# Substitutions in an antibody Fv against a winged helix-turn-helix regulator

The target was a winged helix-turn-helix transcriptional regulator from Pseudomonadota.

Target sequence: MKAIAHPLRLKILCVLGEDQVSVQEIVEAVGTSQSNISQHLAILRDKGILSARKDANRVFYRVSDRRTLRLILLMREVFCGIPAPT

Starting Fv, with each chain numbered sequentially: VH: QVHLVQSGSELKKPGASVKVSCKASGYTDNTYLIKWVRQAPGQGLEWMGWINDVFDSSAYAQGFTGRFVFSLDTSVDTAFLEISSLKTEDTGIYYCATRPVLLSGGSPEVAYQKEVWGRGTLVTVSS VL: QSVLTQPPSASGTPGQSVNISCSGSSSNIGALDVYWYQQLPGTAPKLLIYRDDERRSGVPDRFSGSKSDTSASLAISGLRSEDEADYYCATLDSSTALGLFGGGTKLTVL

A model of the two together, with the target as the first chain:
């Protein structure tokens, strides 16, 4: 819970869903520098919330497991203003 | 499917203001990033910036940080571009474009397939 | 601010192949996805290529994107008269989180 309490990390988690997302796509959605996004992605990865995959010169992030994803989906309704899927 | 319907052409004098609208139709419950692009007559495309309703955030490219304001009215699924203190060099076609925020569309590939552009709004500023 | 440089024009005859180049830097093309847009006369731009080399659904496979180091290229094989248009490369700028367009290339089919 502490890893998701930071305002920017909350925004990053709002963008992520069941599929993998590149760093660039997160930067476009959140609207801050890539270096800032990458620092917070590394924190979320080191805490085991996200996993990363390299493909050539791209790095993709996804939520690590189904239990964590369920928590994030609920959090999105509360903190991001995004309705939960029905 | 989302379609972007932009307001009609505007003829203005220098010093006036204009408000261009970009109405999303066919919108469901997806959240969208709205991008604004200018094209001066006979010139290339200029990225003006974007506005995102998910995070109450917007960003403006250099050169568009003063007289240009993006806004959203989600009650009518409409984005707006307002240009104040119009100058003759503001003459051009103003496009809105959108692509779903990734979580709304599932995968990035689906989001790219759903990228749409309005037909553009011509703003002419002349004495 | 970063700049994406394209030749102002390109030309070919029907059936030929053409390449449209896009030169950038390590902070844009070298680090970020390249997009290609087609703008037919009098129309809005249309996304052709995303993620450097992936075609949008409905784009013919004679359009292909590639990138090496800090340069990108759009290749059009089997050139047709309807390919006559302006072509733009685009990226994000990693330092500002804003988009960049190349200056555009007017393709003429002779």

Every structure and effect on binding described here is a prediction model's informed guess, and none was measured.

## 1. Heavy-chain G106->P

Heavy-chain G106, in CDR-H3, only grazed target D19. Given G106->P, the model expected essentially unaltered binding, and the starting Fv remained the working design. Proline restricts a backbone that glycine leaves flexible, but no reliable pose showed how the loop responded.

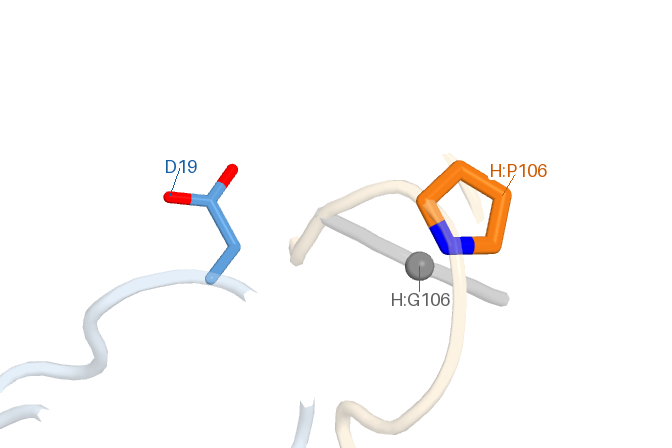
Heavy-chain G106->P near target D19, with the old side chain gray, the new one orange and target residues blue. Throughout, dashed lines are the polar contacts of just the one model drawn; the description keeps to bonds found in a majority of the models.

## 2. Heavy-chain R99->N + S107->H + light-chain A97->Y

In CDR-H3, R99 formed a salt bridge with target E28, and S107 a backbone hydrogen bond to target D19. A97, in CDR-L3, lay against target G31 and T32.

This mutant was predicted to bind more loosely than the working design and was dropped. Its pose was uncertain. Losing the salt bridge may have mattered, as may the added bulk at the other positions.

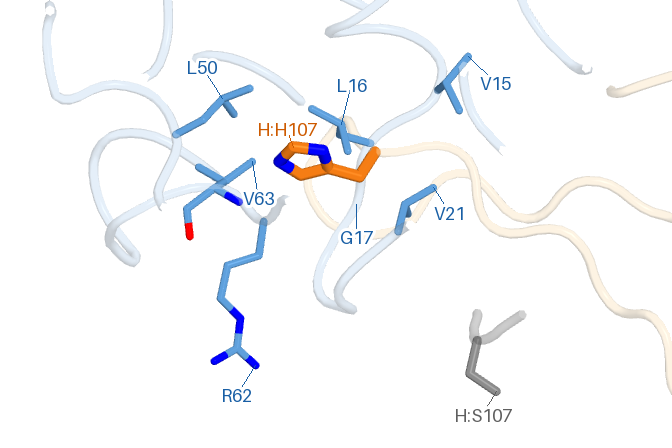
Heavy-chain S107->H, overlaid on the earlier pose, with target V15, L16, G17 and V21.

## 3. Heavy-chain Y112->W + light-chain S94->A

Y112, in CDR-H3, hydrogen-bonded to target E25. S94, in CDR-L3, rested against target Q34, with a hydrogen bond joining their backbones.

For this binder, the pair was predicted to hinder binding and was not kept. No dependable pose emerged. Alanine can still make backbone bonds, so the missing tyrosine hydroxyl seemed the likelier cause, though neither substitution was tested alone.

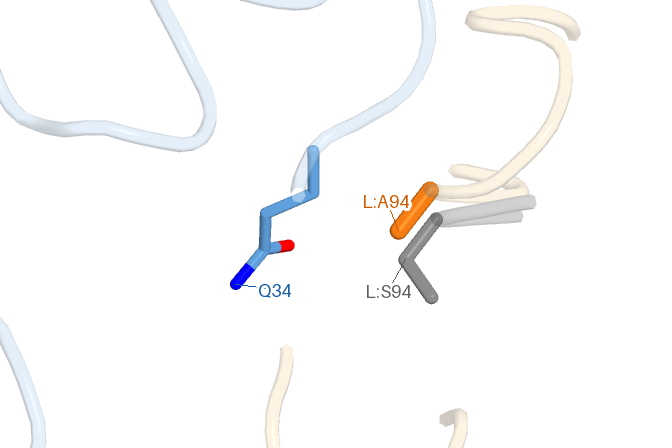
Light-chain S94->A beside target Q34.

## 4. Heavy-chain L103->Y + Y112->M + light-chain D33->S

In CDR-H3, L103 touched target C14 and V15, while Y112 hydrogen-bonded to target E25. D33, in CDR-L1, made a backbone hydrogen bond to target Q24 and a salt bridge with target R58, close to the like-charged target E25.

The mutant was evaluated, and the computed call was unfavorable, so it was discarded. Its contacts were unclear, but giving up both a hydroxyl and a charge pair could explain the decline.

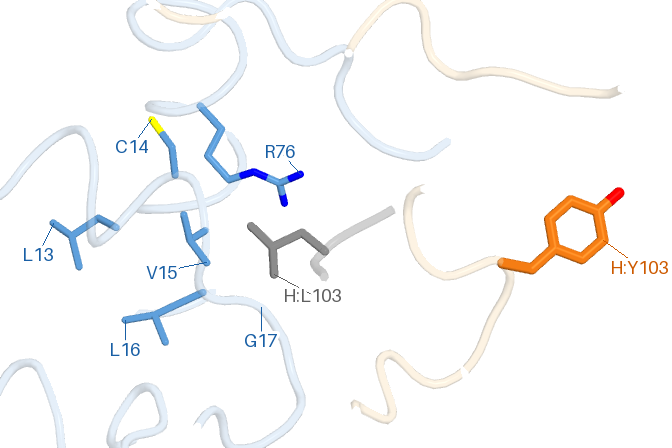
Heavy-chain L103->Y, overlaid on the earlier pose, with target C14, V15, L16 and R76.

## 5. Heavy-chain S107->I

S107, which made the backbone hydrogen bond to target D19, was now changed alone. Given isoleucine, the model expected diminished binding, and serine stayed. The mutant could not be placed reliably. A larger side chain may fit this stretch of CDR-H3 poorly, consistent with the earlier histidine mutant.

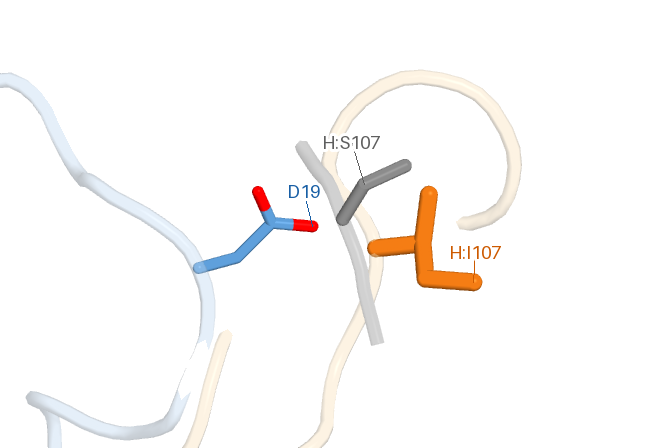
Heavy-chain S107->I near target D19.

## 6. Heavy-chain R99->Y + light-chain R51->D + D52->Q

Each old residue formed a salt bridge: heavy-chain R99 with target E28 and, in CDR-L2, R51 with target E25 and D52 with target R58.

The prediction was looser binding, and the working design stood. Although the new geometry was uncertain, chemistry suggested a cause: these charge pairs were removed, and an acid was put where it might repel target E25.

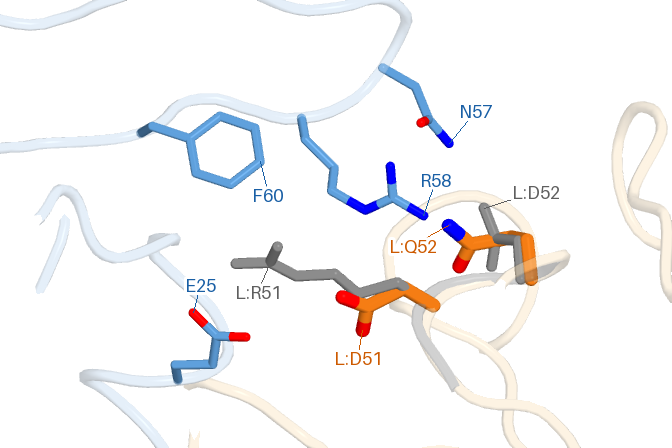
Light-chain R51->D + D52->Q, overlaid on the earlier pose, with target E25, N57, R58 and F60.

## 7. Light-chain Y35->E

Y35, in CDR-L1, hydrogen-bonded to target Q24. For this binder, Y35->E was expected to hinder binding and was left behind. No trustworthy pose resulted. Glutamate may have been too short to keep the bond, or unwelcome near the acidic target E28.

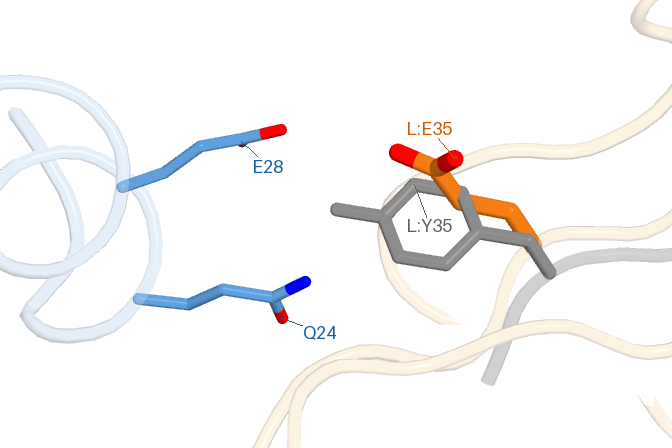
Light-chain Y35->E with target Q24 and E28.

## 8. Heavy-chain F55->L + light-chain R51->Y

F55, in CDR-H2, nestled among target K11, C14, V15 and V30. Besides pairing with target E25, light-chain R51 lay against target R58 and F60 and made a backbone hydrogen bond to the former.

On evaluation, the model's call was unfavorable, and neither substitution was kept. The pose remained unsettled, leaving reduced hydrophobic packing and the lost positive charge both plausible causes.

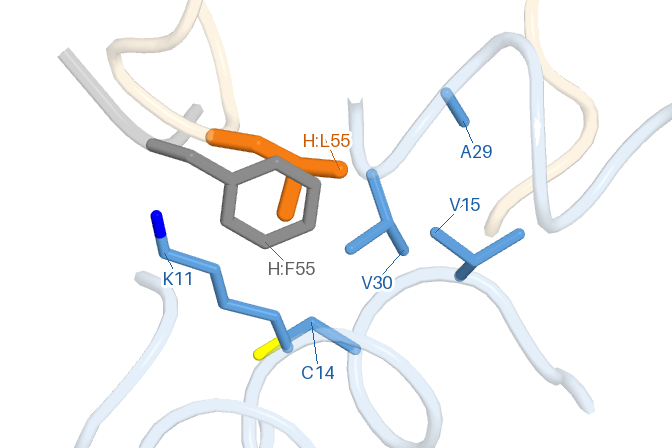
Heavy-chain F55->L with target K11, C14, V15, A29 and V30.

## 9. Heavy-chain N52->D + light-chain L32->V

N52, in CDR-H2, hydrogen-bonded to the backbone of target A29, and L32, in CDR-L1, touched target Q24.

Given this pair, the model expected weaker binding, so it was set aside. New contacts could not be assigned. Aspartate lacks asparagine's hydrogen-bond donor and valine has less reach than leucine, and either might have contributed.

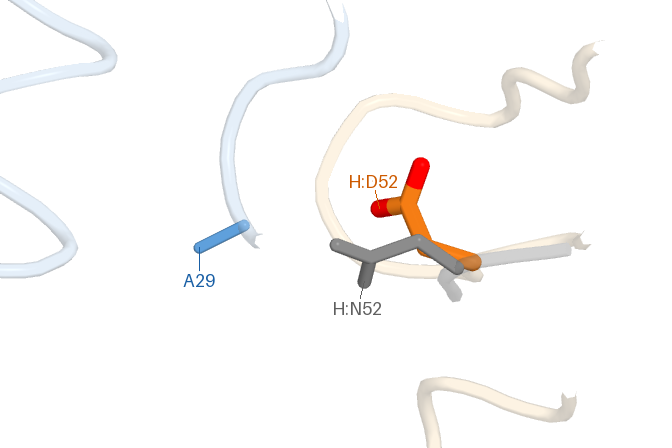
Heavy-chain N52->D, overlaid on the earlier pose, with target A29.

## 10. Heavy-chain F55->Y

This substitution added only a hydroxyl to the ring lying among target K11, C14, V15 and V30. The mutant was predicted to hold the target more loosely, and phenylalanine stayed. There was no firm pose, but together with the leucine mutant, the result suggested a snug site preferring a nonpolar ring.

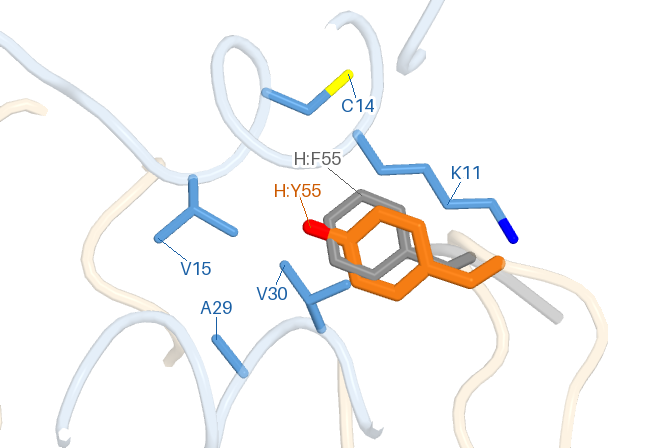
Heavy-chain F55->Y with target K11, C14, V15, A29 and V30.

## 11. Heavy-chain A111->Y

A111, in CDR-H3, had no consistent contact with the target. For this binder, A111->Y was predicted to help binding greatly, and the mutant became the working design.

The tyrosine only brushed target E25 and E28, too little to explain the gain. Nearby, however, heavy-chain L102 reached target I82, and heavy-chain L103 gained packing against target V21 and a backbone-to-backbone hydrogen bond with target V15. Heavy-chain P108 lost contact with target E25. The ring probably acted indirectly, settling the loop into a better-fitting shape.

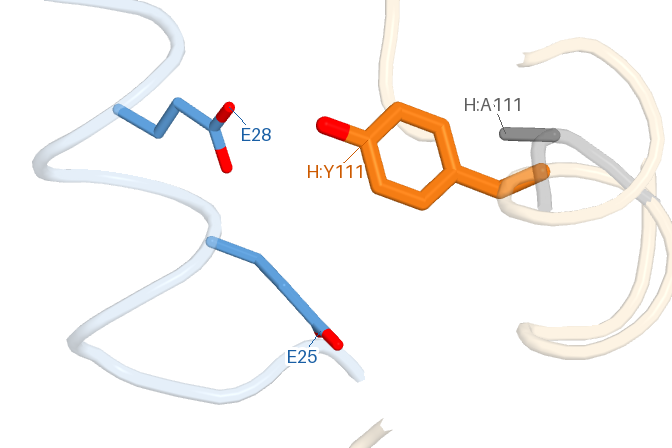
Heavy-chain A111->Y with target E25 and E28.

## 12. Heavy-chain L102->I + L103->N + light-chain L32->M

Heavy-chain L102 touched target I82. Its neighbor L103 had a backbone bond with target V15 and contacted target V15, V21, E25, I26 and A29. Light-chain L32 touched target Q24.

This mutant was predicted to bind more tightly, and all three substitutions were carried forward. Heavy-chain I102 touched target C14 as well as I82. Heavy-chain N103 packed less widely, but kept the bond to target V15 and contact with V21, and added a backbone hydrogen bond to target R76. Light-chain M32 spanned target Q24 and V27.

Among other shifts, light-chain A31 gained backbone hydrogen bonds to target Q24 and Q34, while light-chain D33 lost its bond to target Q24. Asparagine's polarity and methionine's reach may both have helped, but their shares could not be separated.

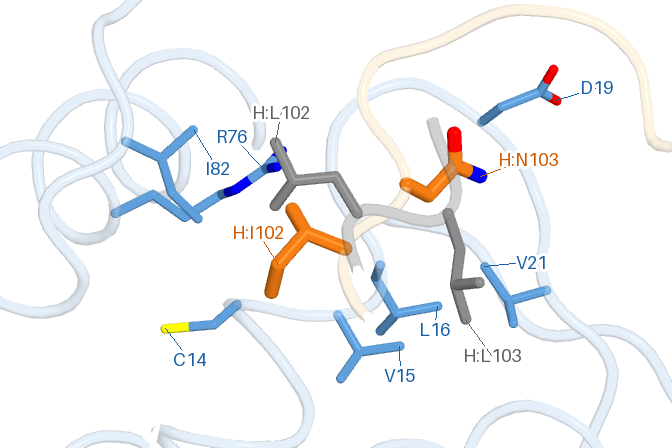
Heavy-chain L102->I + L103->N with target C14, V15, V21, R76 and I82.

## 13. Light-chain A31->P + E54->Q

A31, in CDR-L1, made backbone hydrogen bonds to target Q24 and Q34, whereas E54, in CDR-L2, had no stable target contact. Given both substitutions, the model expected improved binding, and they joined the working design.

Light-chain P31 kept only the bond to target Q24, and Q54 still made no lasting contact. Light-chain M32 now reached target Q34, and heavy-chain V101 met target E28. Proline may have steadied its loop, or removing a negative charge may have suited the target's acidic patch. The contacts did not settle which.

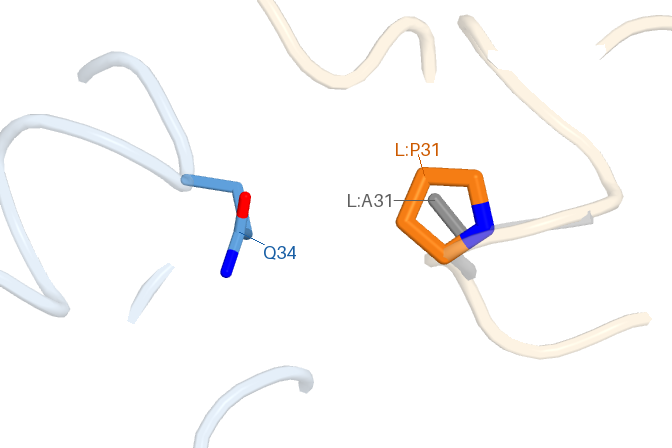
Light-chain A31->P near target Q34.

## 14. Heavy-chain N52->V + I102->Y + light-chain R51->L

Heavy-chain N52 bonded to the backbone of target A29, and heavy-chain I102 now lay against target V15 and I82. Light-chain R51 engaged target E25, R58 and F60.

The computed verdict was strongly unfavorable, and the mutant was discarded. It had no reliable pose. Nonpolar replacements presumably cost a hydrogen bond and a salt bridge, while tyrosine may have crowded isoleucine's site.

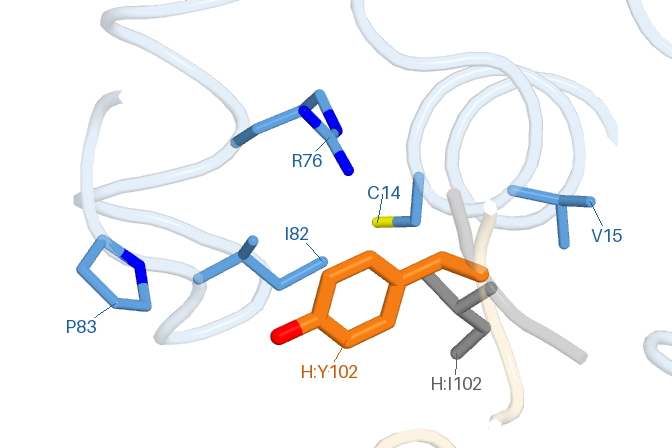
Heavy-chain I102->Y with target C14, V15, R76, I82 and P83.

## 15. Light-chain R51->N + D52->F

These CDR-L2 neighbors formed salt bridges with target E25 and R58, respectively. For this binder, replacing both was predicted to hinder binding severely, so the charged pair stayed.

Light-chain N51 merely touched target R58, and light-chain F52 found no steady partner. Light-chain D33 and Y35 regained hydrogen bonds to target Q24, while light-chain P31 lost its own and heavy-chain V101 left target E28. The regained bonds apparently could not make up for the salt bridges.

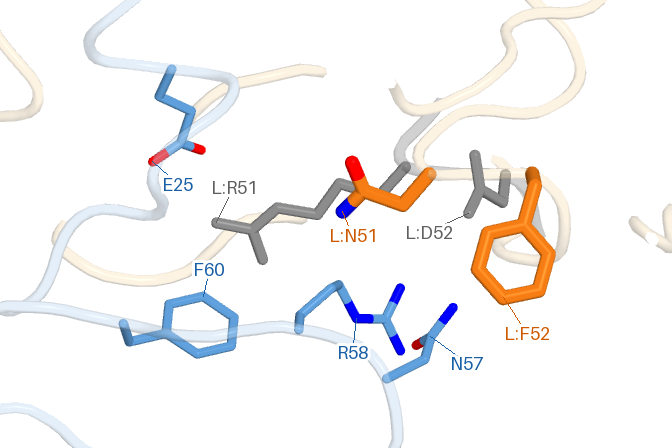
Light-chain R51->N + D52->F with target E25, N57, R58 and F60.

## 16. Heavy-chain V54->F + light-chain M32->N

V54, in CDR-H2, skimmed target C80, while light-chain M32 stretched across target Q24, V27 and Q34.

The mutant was evaluated, and the prediction was markedly unfavorable, leaving the working design unchanged. Its placement was uncertain. Short, polar asparagine probably could not reproduce methionine's packing, though phenylalanine's bulk might also have interfered.

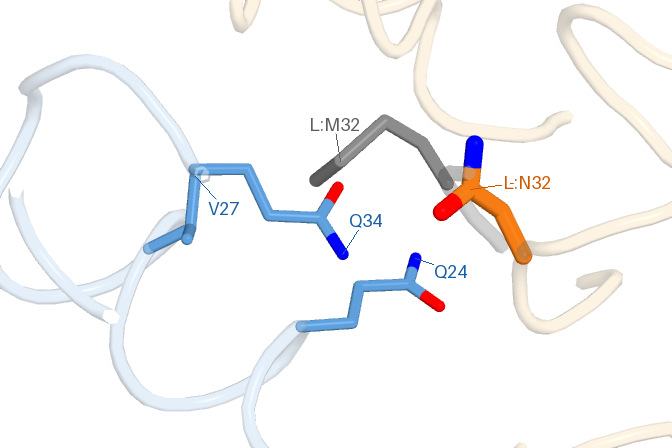
Light-chain M32->N with target Q24, V27 and Q34.

## 17. Heavy-chain Y112->L + light-chain M32->W + S94->W

Heavy-chain Y112 both touched and hydrogen-bonded to target E25. Light-chain M32 contacted target Q24, V27 and Q34, and light-chain S94 shared a backbone bond with target Q34.

Given these substitutions, the model expected greatly diminished binding, and none was kept. No clear pose formed. Two tryptophans may have overcrowded the space around target Q34, compounding the loss of the tyrosine hydroxyl.

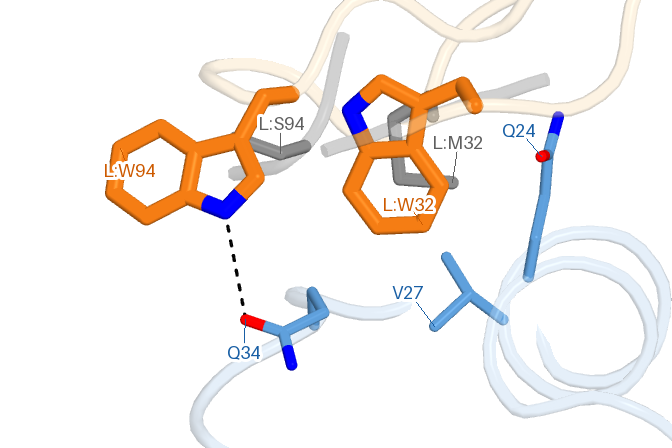
Light-chain M32->W + S94->W with target Q24, V27 and Q34.

## The best design and what the predictions favor

Mutant 13 was the best overall, with a confidently modelled interface and far better predicted binding than the starting Fv. It carried heavy-chain L102->I + L103->N + A111->Y and light-chain A31->P + L32->M + E54->Q.

Final sequence: VH: QVHLVQSGSELKKPGASVKVSCKASGYTDNTYLIKWVRQAPGQGLEWMGWINDVFDSSAYAQGFTGRFVFSLDTSVDTAFLEISSLKTEDTGIYYCATRPVINSGGSPEVYYQKEVWGRGTLVTVSS VL: QSVLTQPPSASGTPGQSVNISCSGSSSNIGPMDVYWYQQLPGTAPKLLIYRDDQRRSGVPDRFSGSKSDTSASLAISGLRSEDEADYYCATLDSSTALGLFGGGTKLTVL

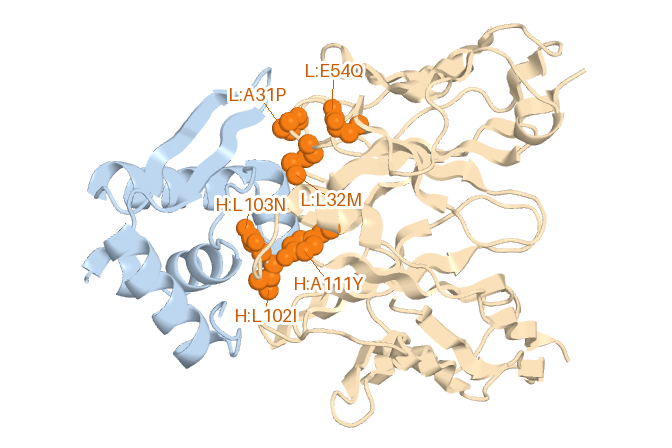
The final complex, with the target pale blue, the binder pale orange and side chains differing from the start as orange spheres.

The predictions favored complementary charges: heavy-chain K35 and R99 facing target E28, light-chain R51 facing target E25, and light-chain D33 and D52 facing target R58. They also favored retaining hydrogen-bonding side chains at heavy-chain N52 and Y112 and light-chain Y35.

For packing, the preferred design used a nonpolar ring at heavy-chain 55, isoleucine at heavy-chain 102 and a long, flexible methionine at light-chain 32. Tyrosine at heavy-chain 111 was the only substitution predicted to help when tested alone, probably by shaping CDR-H3. The other retained substitutions, including polar heavy-chain N103 and rigid light-chain P31, were supported only in groups.

The predictions argued against breaking the salt bridges, adding a hydroxyl at heavy-chain 55, placing an acid at light-chain 35 or enlarging heavy-chain S107. On the less direct evidence of combined substitutions, they also disfavored bulky aromatics at heavy-chain 102 and 103 and light-chain 32, 94 and 97.